# Fitting a nanobody to a YkgJ family protein

A cysteine, the first of an adjacent pair in a loop, marks this site on a YkgJ family cysteine cluster protein from the PVC group. The starting nanobody covers that loop and nearby helices with its binding loops, CDR1, CDR2 and CDR3.

Target sequence: MCLRLSQEDAMDKNNDSTQTSKSLPWYKEGLRFQCTECGKCCTGSPGYVWITELEMQAVAKLLKMSLEMFKKKYTRQRENRYSLIEKKNFNNEYDCIFLKDKKCSIYQERPRQCRTFPWWKENLASEESWKAAAQYCEGIHEEAALVPYEKIEQQLHLNQNSLIQKS

Starting nanobody: EVQLVESGGGVVQPGRSLRLSCAASGFTLKHYVMHWVRQAPGKGLEWIGWIFVDGTTNYNPSLKSLVTISRDDSTNTLYLQMNSLRAEDTAIYYCARELPTPRQGSFNYWGKGTLVTVSS

Structure prediction before any mutation:
């Protein structure tokens, strides 16, 4: 269970002048999740895994290489942001460069985006959204460990800036 | 079954406005991150913008002043309003639902697209 502290308010009903106490989200009783390292989320349609300077330093240290070499070998730049690169596999799907033998080879130093998945605002928007995420994540199932609401909120706030400050 | 159907394309004169629609079925549109993308003849896909689950929007900086994304939850329909159309806006326009994976900007559900031709 990966936890990082970040303060970011998820505004569910900003435009409502609803008075009185805040309603708790639909997941107030917690949700069941435990990563199985299945690798399904590291392949498929092309996409971006945004990685910060500090995260690149951590992965570079894990791989015993300089930050400069790491950036050249494993990332692509979009404006002011870096993403991990991908490679096309035999089935014309796109694998994260660190997907090896169906597992993430840098699992212990995964970027915040990967480490906080599935605890994203869009996956938590509704029970329907959560069930859709389960189709791409073996860790979402009835026998997984219960993750309490407070820990879900901590993970949600850790990832908030990567979704909002795109560009 | 999940389906996305774009409509509202056609031939328009430069300088005019056009609103495209994307009718969604098989899922509740407001619970997903939705995108508009386009593909001009002989070109790759160009991202136009997205609407997030909380209703906030973000746009390709080169198009920001010309486009607006909105949705109508009661009809489960996504919209793209385009203003001051130019010849270079000629393209097939698609709506897309983002995959719920840790890799952002990935799609597996697309409409068939609607063609917009801007010509005098």
């Amino acid at each position: 269970m990966c936890l990082r502290l970040s303060q970011e308010d998820a505004m569910d009903k900003n435009n409502d002048s609803t008075q009185t106490s805040k309603s708790l989200p639909w997941y107030k009783e917690g949700l069941r999740f435990q990563c199985t390292e299945c690798g399904k989320c590291c392949t498929g349609s092309p996409g971006y895994v945004w990685i910060t300077e500090l995260e690149m330093q951590a992965v570079a240290k894990l791989l015993k290489m300089s930050l400069e070499m790491f950036k050249k070998k494993y990332t692509r730049q979009r404006e002011n942001r870096y993403s991990l690169i991908e490679k096309k596999n035999f089935n014309n799907e796109y694998d994260c460069i660190f997907l090896k033998d169906k597992k993430c080879s840098i699992y212990q130093e995964r970027p915040r985006q990967c480490r906080t998945f599935p605890w994203w605002k869009e996956n938590l928007a509704s029970e329907e959204s959560w069930k859709a995420a389960a189709q791409y994540c073996e860790g979402i199932h009835e026998e997984a460990a219960l993750v309490p609401y407070e820990k879900i909120e901590q993970q949600l706030h850790l990832n908030q800036n990567s979704l909002i400050q795109k560009s | 079954e999940v389906q996305l159907v774009e409509s509202g394309g056609g031939v328009v004169q430069p300088g005019r406005s056009l609103r495209l629609s994307c009718a969604a079925s098989g899922f509740t549109l407001k619970h997903y991150v939705m995108h508009w993308v386009r593909q001009a003849p002989g070109k790759g896909l160009e991202w136009i913008g997205w609407i997030f689950v909380d209703g906030t929007t973000n746009y390709n900086p080169s198009l920001k002043s010309l486009v607006t994304i909105s949705r109508d939850d009661s009809t489960n329909t996504l919209y793209l309003q385009m203003n001051s159309l130019r010849a270079e806006d000629t393209a097939i326009y698609y709506c897309a639902r983002e995959l719920p994976t840790p890799r952002q900007g990935s799609f597996n559900y697309w409409g068939k697209g609607t063609l917009v031709t801007v010509s005098s």

Numbering is sequential along each chain and follows no antibody scheme. Every structure and outcome here is computed, so treat each as a plausible estimate and not a measurement.

## CDR3 and the cysteine loop

Problem: Round 1 tries V33Y/R103N/N108Y. Binder Val33 rests on target Glu122, and binder Asn108 hydrogen-bonds to target Tyr136. Binder Arg103 forms a salt bridge with target Glu86 and hydrogen-bonds to the target backbone at Thr43, Ser45 and Tyr94. What happens?

Solution: The variant is predicted to bind far worse than the start, and no reliable pose emerges. Short, neutral asparagine probably cannot replace arginine's contacts, though either tyrosine may also contribute.

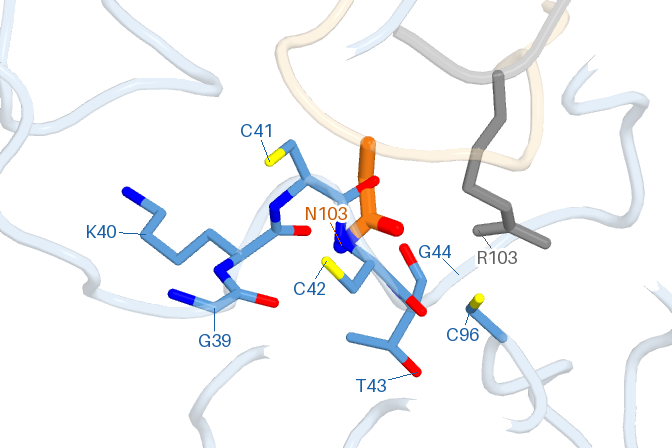
R103N laid onto the earlier pose, with the old side chain gray, the new one orange, and target residues including Cys41, Cys42 and Thr43 blue. Here and below, any dashes link polar atoms that lie close in one sampled model; the text follows the consensus of the predictions, so the two can differ.

Problem: Round 2 applies L99I/R103K/F107L to the start. Besides Arg103, it replaces binder Leu99, which lies against target Tyr136, and binder Phe107, whose backbone bonds to target Ser45. How does it fare?

Solution: It is predicted to bind better and becomes the best design so far. Binder Ile99 still meets target Tyr136, binder Lys103 keeps the salt bridge and backbone bonds, and binder Leu107 only grazes the target. Lysine's long, positive side chain seems to suit the site, but the contacts do not explain the gain.

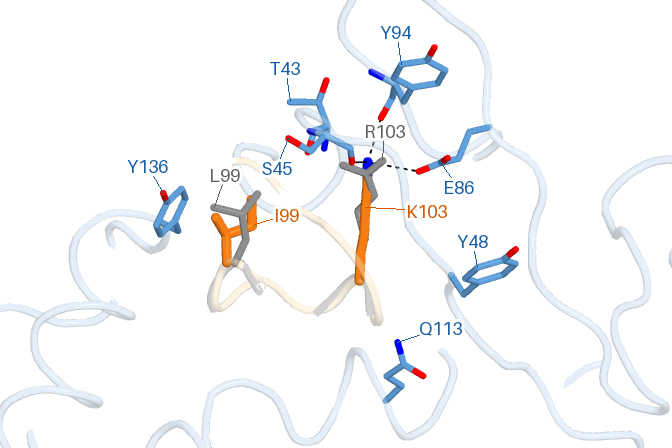
R103K and L99I with target Thr43, Ser45, Glu86, Tyr94 and Tyr136.

Problem: Round 3 adds T56D/T101P. Binder Thr56 has no lasting contact, while binder Thr101 leans on target Tyr136. Better or worse?

Solution: The pair is predicted to weaken binding greatly, leaving the pose uncertain. Proline may constrain CDR3 unfavorably, although the added charge is not tested separately.

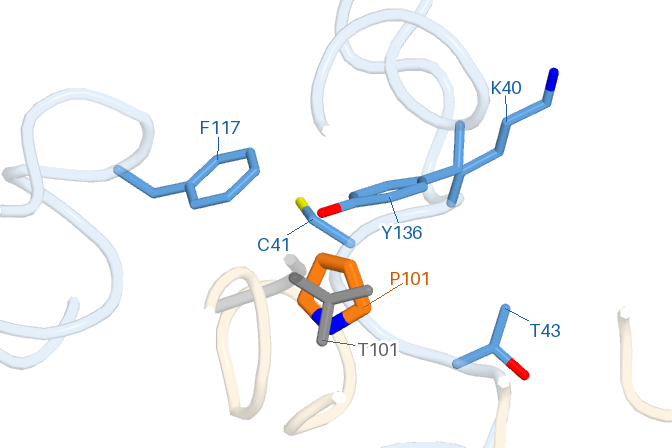
T101P near target Cys41, Phe117 and Tyr136.

## CDR1 and the target helices

Problem: Round 4 tests T28Y/H31L/L107Y. Binder Thr28 hydrogen-bonds to target Glu128, binder His31 bonds to target Ser126, Glu128 and Ser129, and binder Leu107 brushes target Ser45 and Pro46. What follows?

Solution: This design is predicted to bind far more weakly and cannot be placed with confidence. Leucine cannot make histidine's side-chain hydrogen bonds, which may be part of the reason.

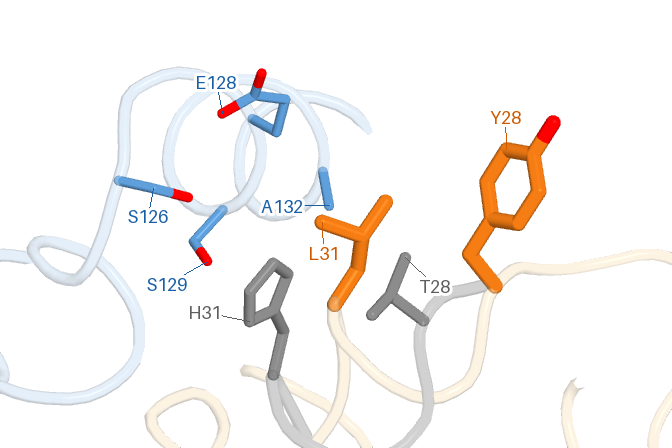
H31L and T28Y beside target Ser126, Glu128 and Ser129.

Problem: Round 5 makes H31Y/I99Y, at that same histidine and the isoleucine against target Tyr136. How do tyrosines do here?

Solution: They are predicted to weaken binding sharply. Binder Tyr31 lies on target Ser126 and Glu128 without histidine's hydrogen bonds, and binder Thr28 loses a bond to target Glu128. Binder Tyr99 still meets target Tyr136. The lost polar contacts plausibly matter, but either mutation could be responsible.

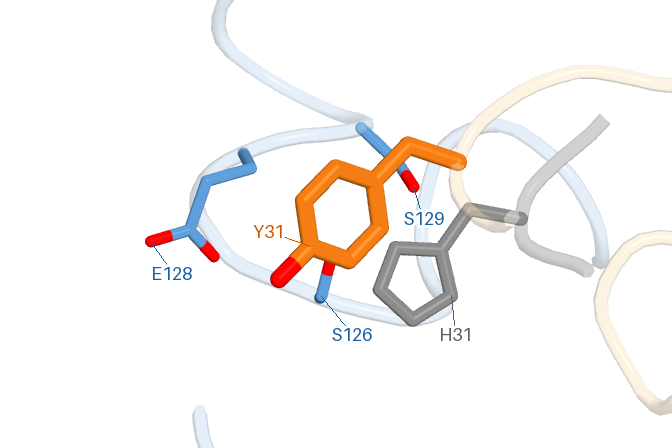
H31Y with target Ser126, Glu128 and Ser129.

## CDR3 and its surroundings

Problem: Round 6 tries T56W/K103V. Binder Thr56 makes no steady contact, while binder Lys103 pairs with target Glu86 and bonds to the target backbone. What is the effect?

Solution: The variant is predicted to bind much worse. Binder Val103 touches target Gly47, Tyr48 and Val49 but makes none of lysine's polar contacts. Binder Trp56 finds no partner, so losing lysine is the likelier cause.

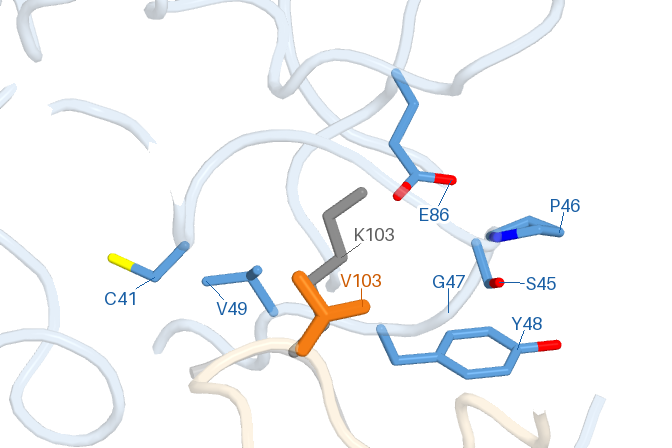
K103V among target Gly47, Tyr48, Val49 and Glu86.

Problem: Round 7 tests P102W/K103V. Next to the lysine, binder Pro102 nestles against target Cys41, Cys114 and Phe117. How does this pairing compare?

Solution: It is predicted to bind far more weakly than the best design so far, with no dependable pose. Tryptophan may crowd the cysteines, though the missing lysine could suffice.

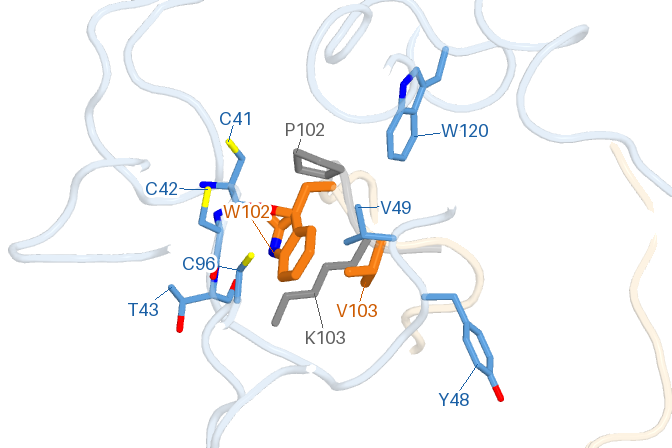
K103V and P102W near target Cys41, Cys42, Tyr48 and Trp120.

Problem: Round 8 makes N58G/I99F. Binder Asn58 has no regular partner, and binder Ile99 sits on target Tyr136. Which way does binding move?

Solution: The mutations are predicted to weaken it greatly. Binder Phe99 keeps that contact, but binder His31, Tyr32 and Asn108 lose hydrogen bonds to target Ser126, Glu128 and Ser45, respectively. The larger ring may nudge its neighbors, or glycine may loosen CDR2.

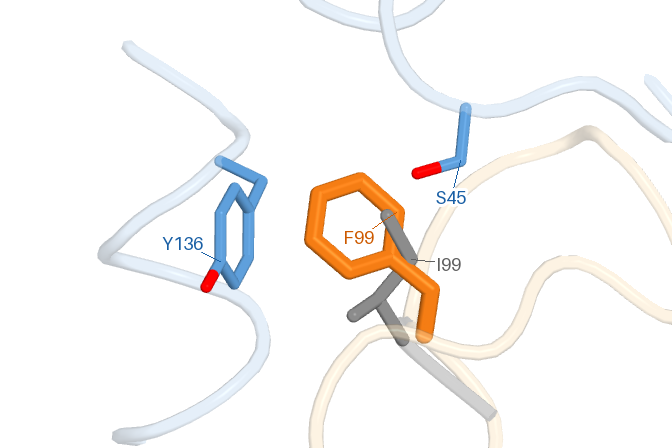
I99F with target Ser45 and Tyr136.

Problem: Round 9 tries H31Y/Q104G. Binder His31 bonds around target Glu128, while binder Gln104 pairs backbones with target Tyr48 and hydrogen-bonds to target Trp50. What results?

Solution: The design is predicted to bind far worse. The pose shifts, binder Tyr31 loses steady contact, and binder Gly104 only skims the surface. Removing polar contacts from both loops probably lets the nanobody slide.

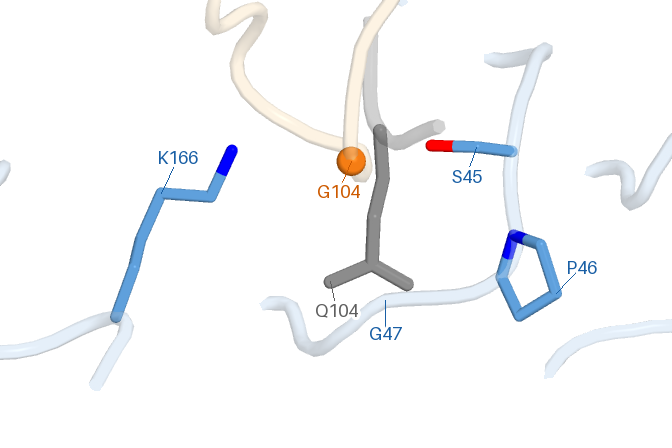
Q104G, with the old binder laid onto the new pose, near target Ser45, Pro46, Gly47 and Lys166.

Problem: Round 10 tests T57W/I99W/K103F. Binder Thr57 has no steady contact, whereas the isoleucine meets target Tyr136 and the lysine meets target Glu86. What do aromatic rings do?

Solution: Together they are predicted to weaken binding severely, and no trustworthy pose is found. Extra bulk and the lost charge are both reasonable suspects.

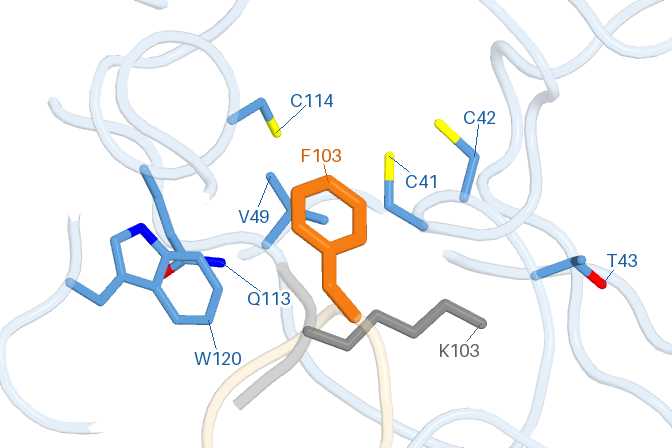
K103F near target Cys41, Thr43, Val49 and Trp120.

Problem: Round 11 makes N108I/Y109D. Binder Asn108 now hydrogen-bonds to target Ser45, and binder Tyr109 lightly touches target Tyr136. What would you expect?

Solution: The variant is predicted to bind worse. Binder Ile108 loses the bond, binder Asp109 has no steady contact, and binder Thr28, Tyr32 and Ser106 also shed hydrogen bonds. This end of CDR3 may help position the rest of the interface.

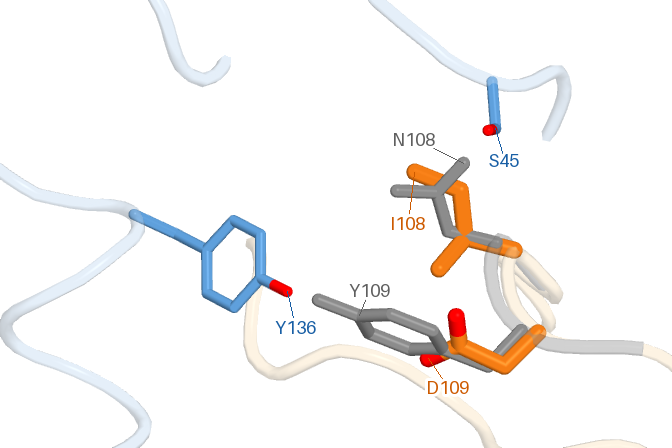
N108I and Y109D with target Ser45 and Tyr136.

Problem: Round 12 tries P100S/S106T/L107F. Binder Pro100 rests on target Ala132, Ala133 and Tyr136. Binder Ser106 bonds to the backbone of target Ser45 and Pro46, residues that binder Leu107 grazes. How does this set fare?

Solution: It is predicted to bind much more weakly, and its placement is unclear. The start already accommodates phenylalanine at 107, so a loosened loop at 100 or crowding at 106 seems more likely.

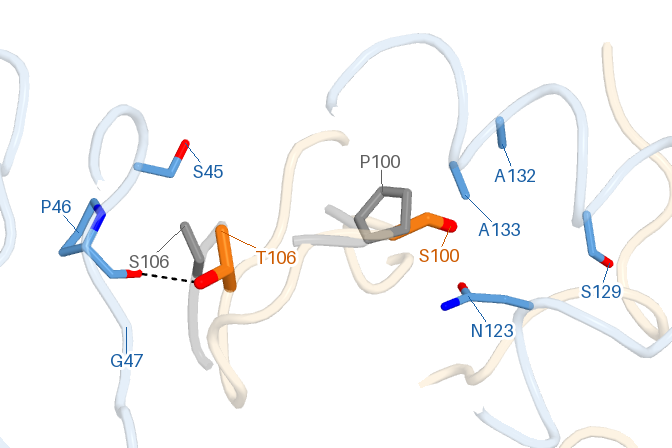
P100S and S106T with target Ser45, Pro46, Ala132 and Ala133.

Problem: Round 13 tests P102Y/K103L/N108Y, replacing the binder's partners for target Cys41, Glu86 and Ser45, respectively. Tighter or weaker?

Solution: The variant is predicted to bind far more weakly, without a settled pose. As in round 7, bulk at 102 accompanies lost charge at 103, suggesting a shared cause.

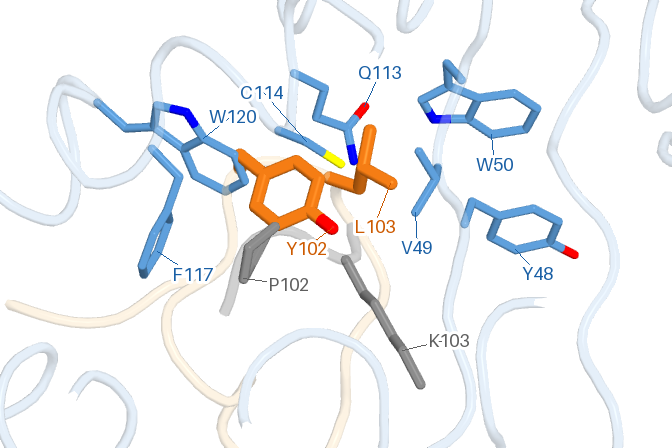
K103L and P102Y laid onto the earlier pose, near target Tyr48, Cys114, Phe117 and Trp120.

## CDR2 and the neighboring loops

Problem: Round 14 makes F52Y/P102A. Binder Phe52 lies on target Lys121 and Glu122, and binder Pro102 on target Cys41, Cys114 and Phe117. What happens?

Solution: The pair is predicted to strengthen binding and is carried forward. Binder Tyr52 adds a hydrogen bond to target Glu122, and binder Ala102 gains a backbone bond with target Cys41. Tyrosine brings a hydroxyl, and alanine has the backbone NH that proline lacks. Either could account for the gain.

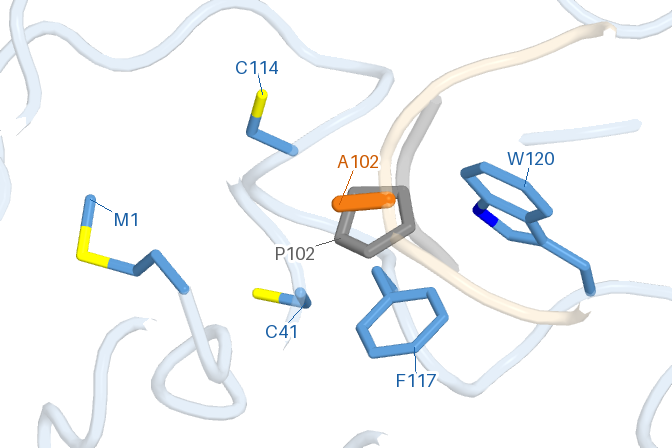
P102A among target Cys41, Cys114, Phe117 and Trp120.

Problem: Round 15 tries Y32K/N58H. Binder Tyr32 hydrogen-bonds to target Glu128 and rests on target Ala132, while binder Asn58 has no steady partner. What is the outcome?

Solution: The variant is predicted to bind about as well and is not kept. Binder Lys32 forms a salt bridge with target Glu128, perhaps just offsetting the ring's lost contacts. Binder His58 scarcely reaches target Arg4.

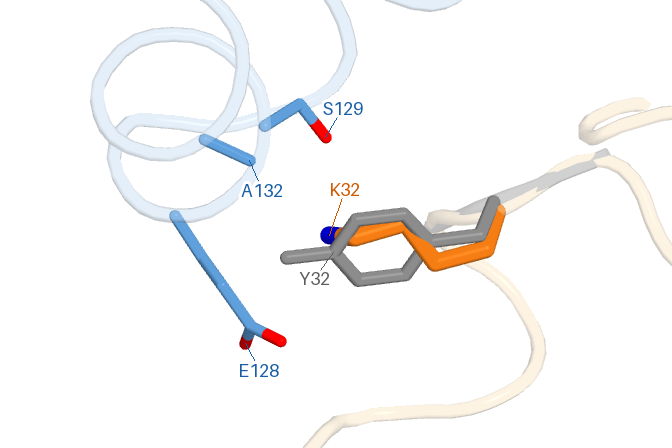
Y32K beside target Glu128, Ser129 and Ala132.

Problem: Round 16 tests T101L/K103L/S106H. Binder Thr101 touches target Cys41 and Tyr136, while binder Lys103 and Ser106 bond to the target's loop backbone. How does binding respond?

Solution: The design is predicted to bind far worse, and no convincing pose appears. Leucine cannot supply lysine's charge or hydrogen bonds, a likely cause, though the other mutations may contribute.

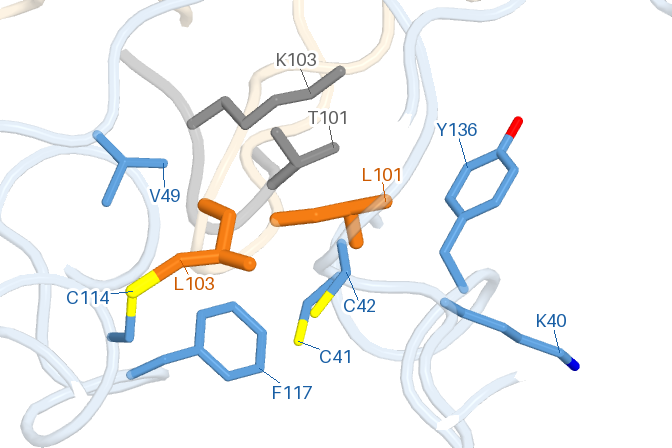
K103L and T101L near target Cys41, Val49, Phe117 and Tyr136.

Problem: Round 17 makes Y32F/W50F. Binder Tyr32 bonds to target Glu128, and the binder's own Trp50 has no lasting contact. What do phenylalanines do?

Solution: The variant is predicted to bind more tightly, and both mutations stay. Binder Phe32 lies across target Glu128, Ser129 and Ala132, and binder His31 regains a bond to target Glu128 lost in round 14. Binder Phe50 just brushes target Gln165. The ring at 32 may matter more than its hydroxyl, but neither mutation is tested alone.

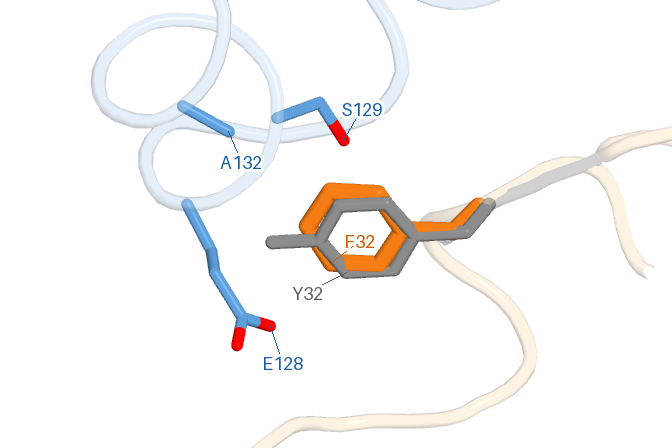
Y32F beside target Glu128, Ser129 and Ala132.

## The whole interface

The best design overall carries Y32F/W50F/F52Y/L99I/P102A/R103K/F107L. It is predicted to bind far better than the start, with a confidently modelled interface.

Final sequence: EVQLVESGGGVVQPGRSLRLSCAASGFTLKHFVMHWVRQAPGKGLEWIGFIYVDGTTNYNPSLKSLVTISRDDSTNTLYLQMNSLRAEDTAIYYCAREIPTAKQGSLNYWGKGTLVTVSS

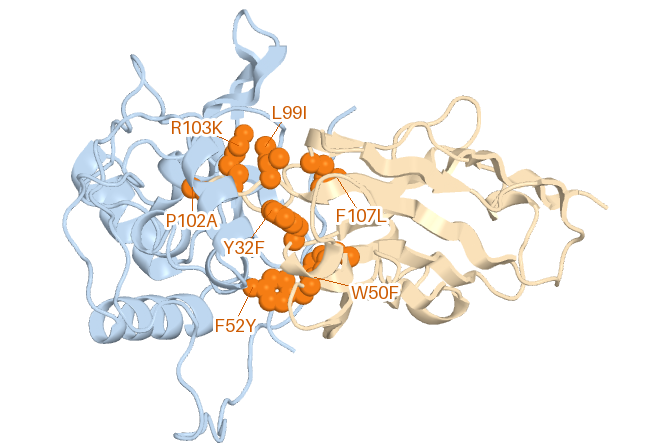
The final complex, with the target pale blue, the binder pale orange, and side chains that differ from the start as orange spheres.

The predictions favor a long, positive side chain at binder position 103, reaching target Glu86 and the loop backbone. Beside it they favor a small residue with a free backbone NH at 102, and retain binder Gln104 and Ser106 for hydrogen bonds. Binder Ile99, Pro100 and Thr101 give compact packing around target Tyr136.

Along the helices, the favored design places polar Thr28 and His31 and aromatic Phe32 around target Glu128. Its Tyr52, Val53 and Asp54 cover target Lys121 and Glu122.

Because mutations always come in groups, the warnings are inferences. The predictions favor avoiding uncharged residues at binder position 103, aromatic rings at 99 or 102, and replacements that remove the hydrogen bonds at 31 or 104.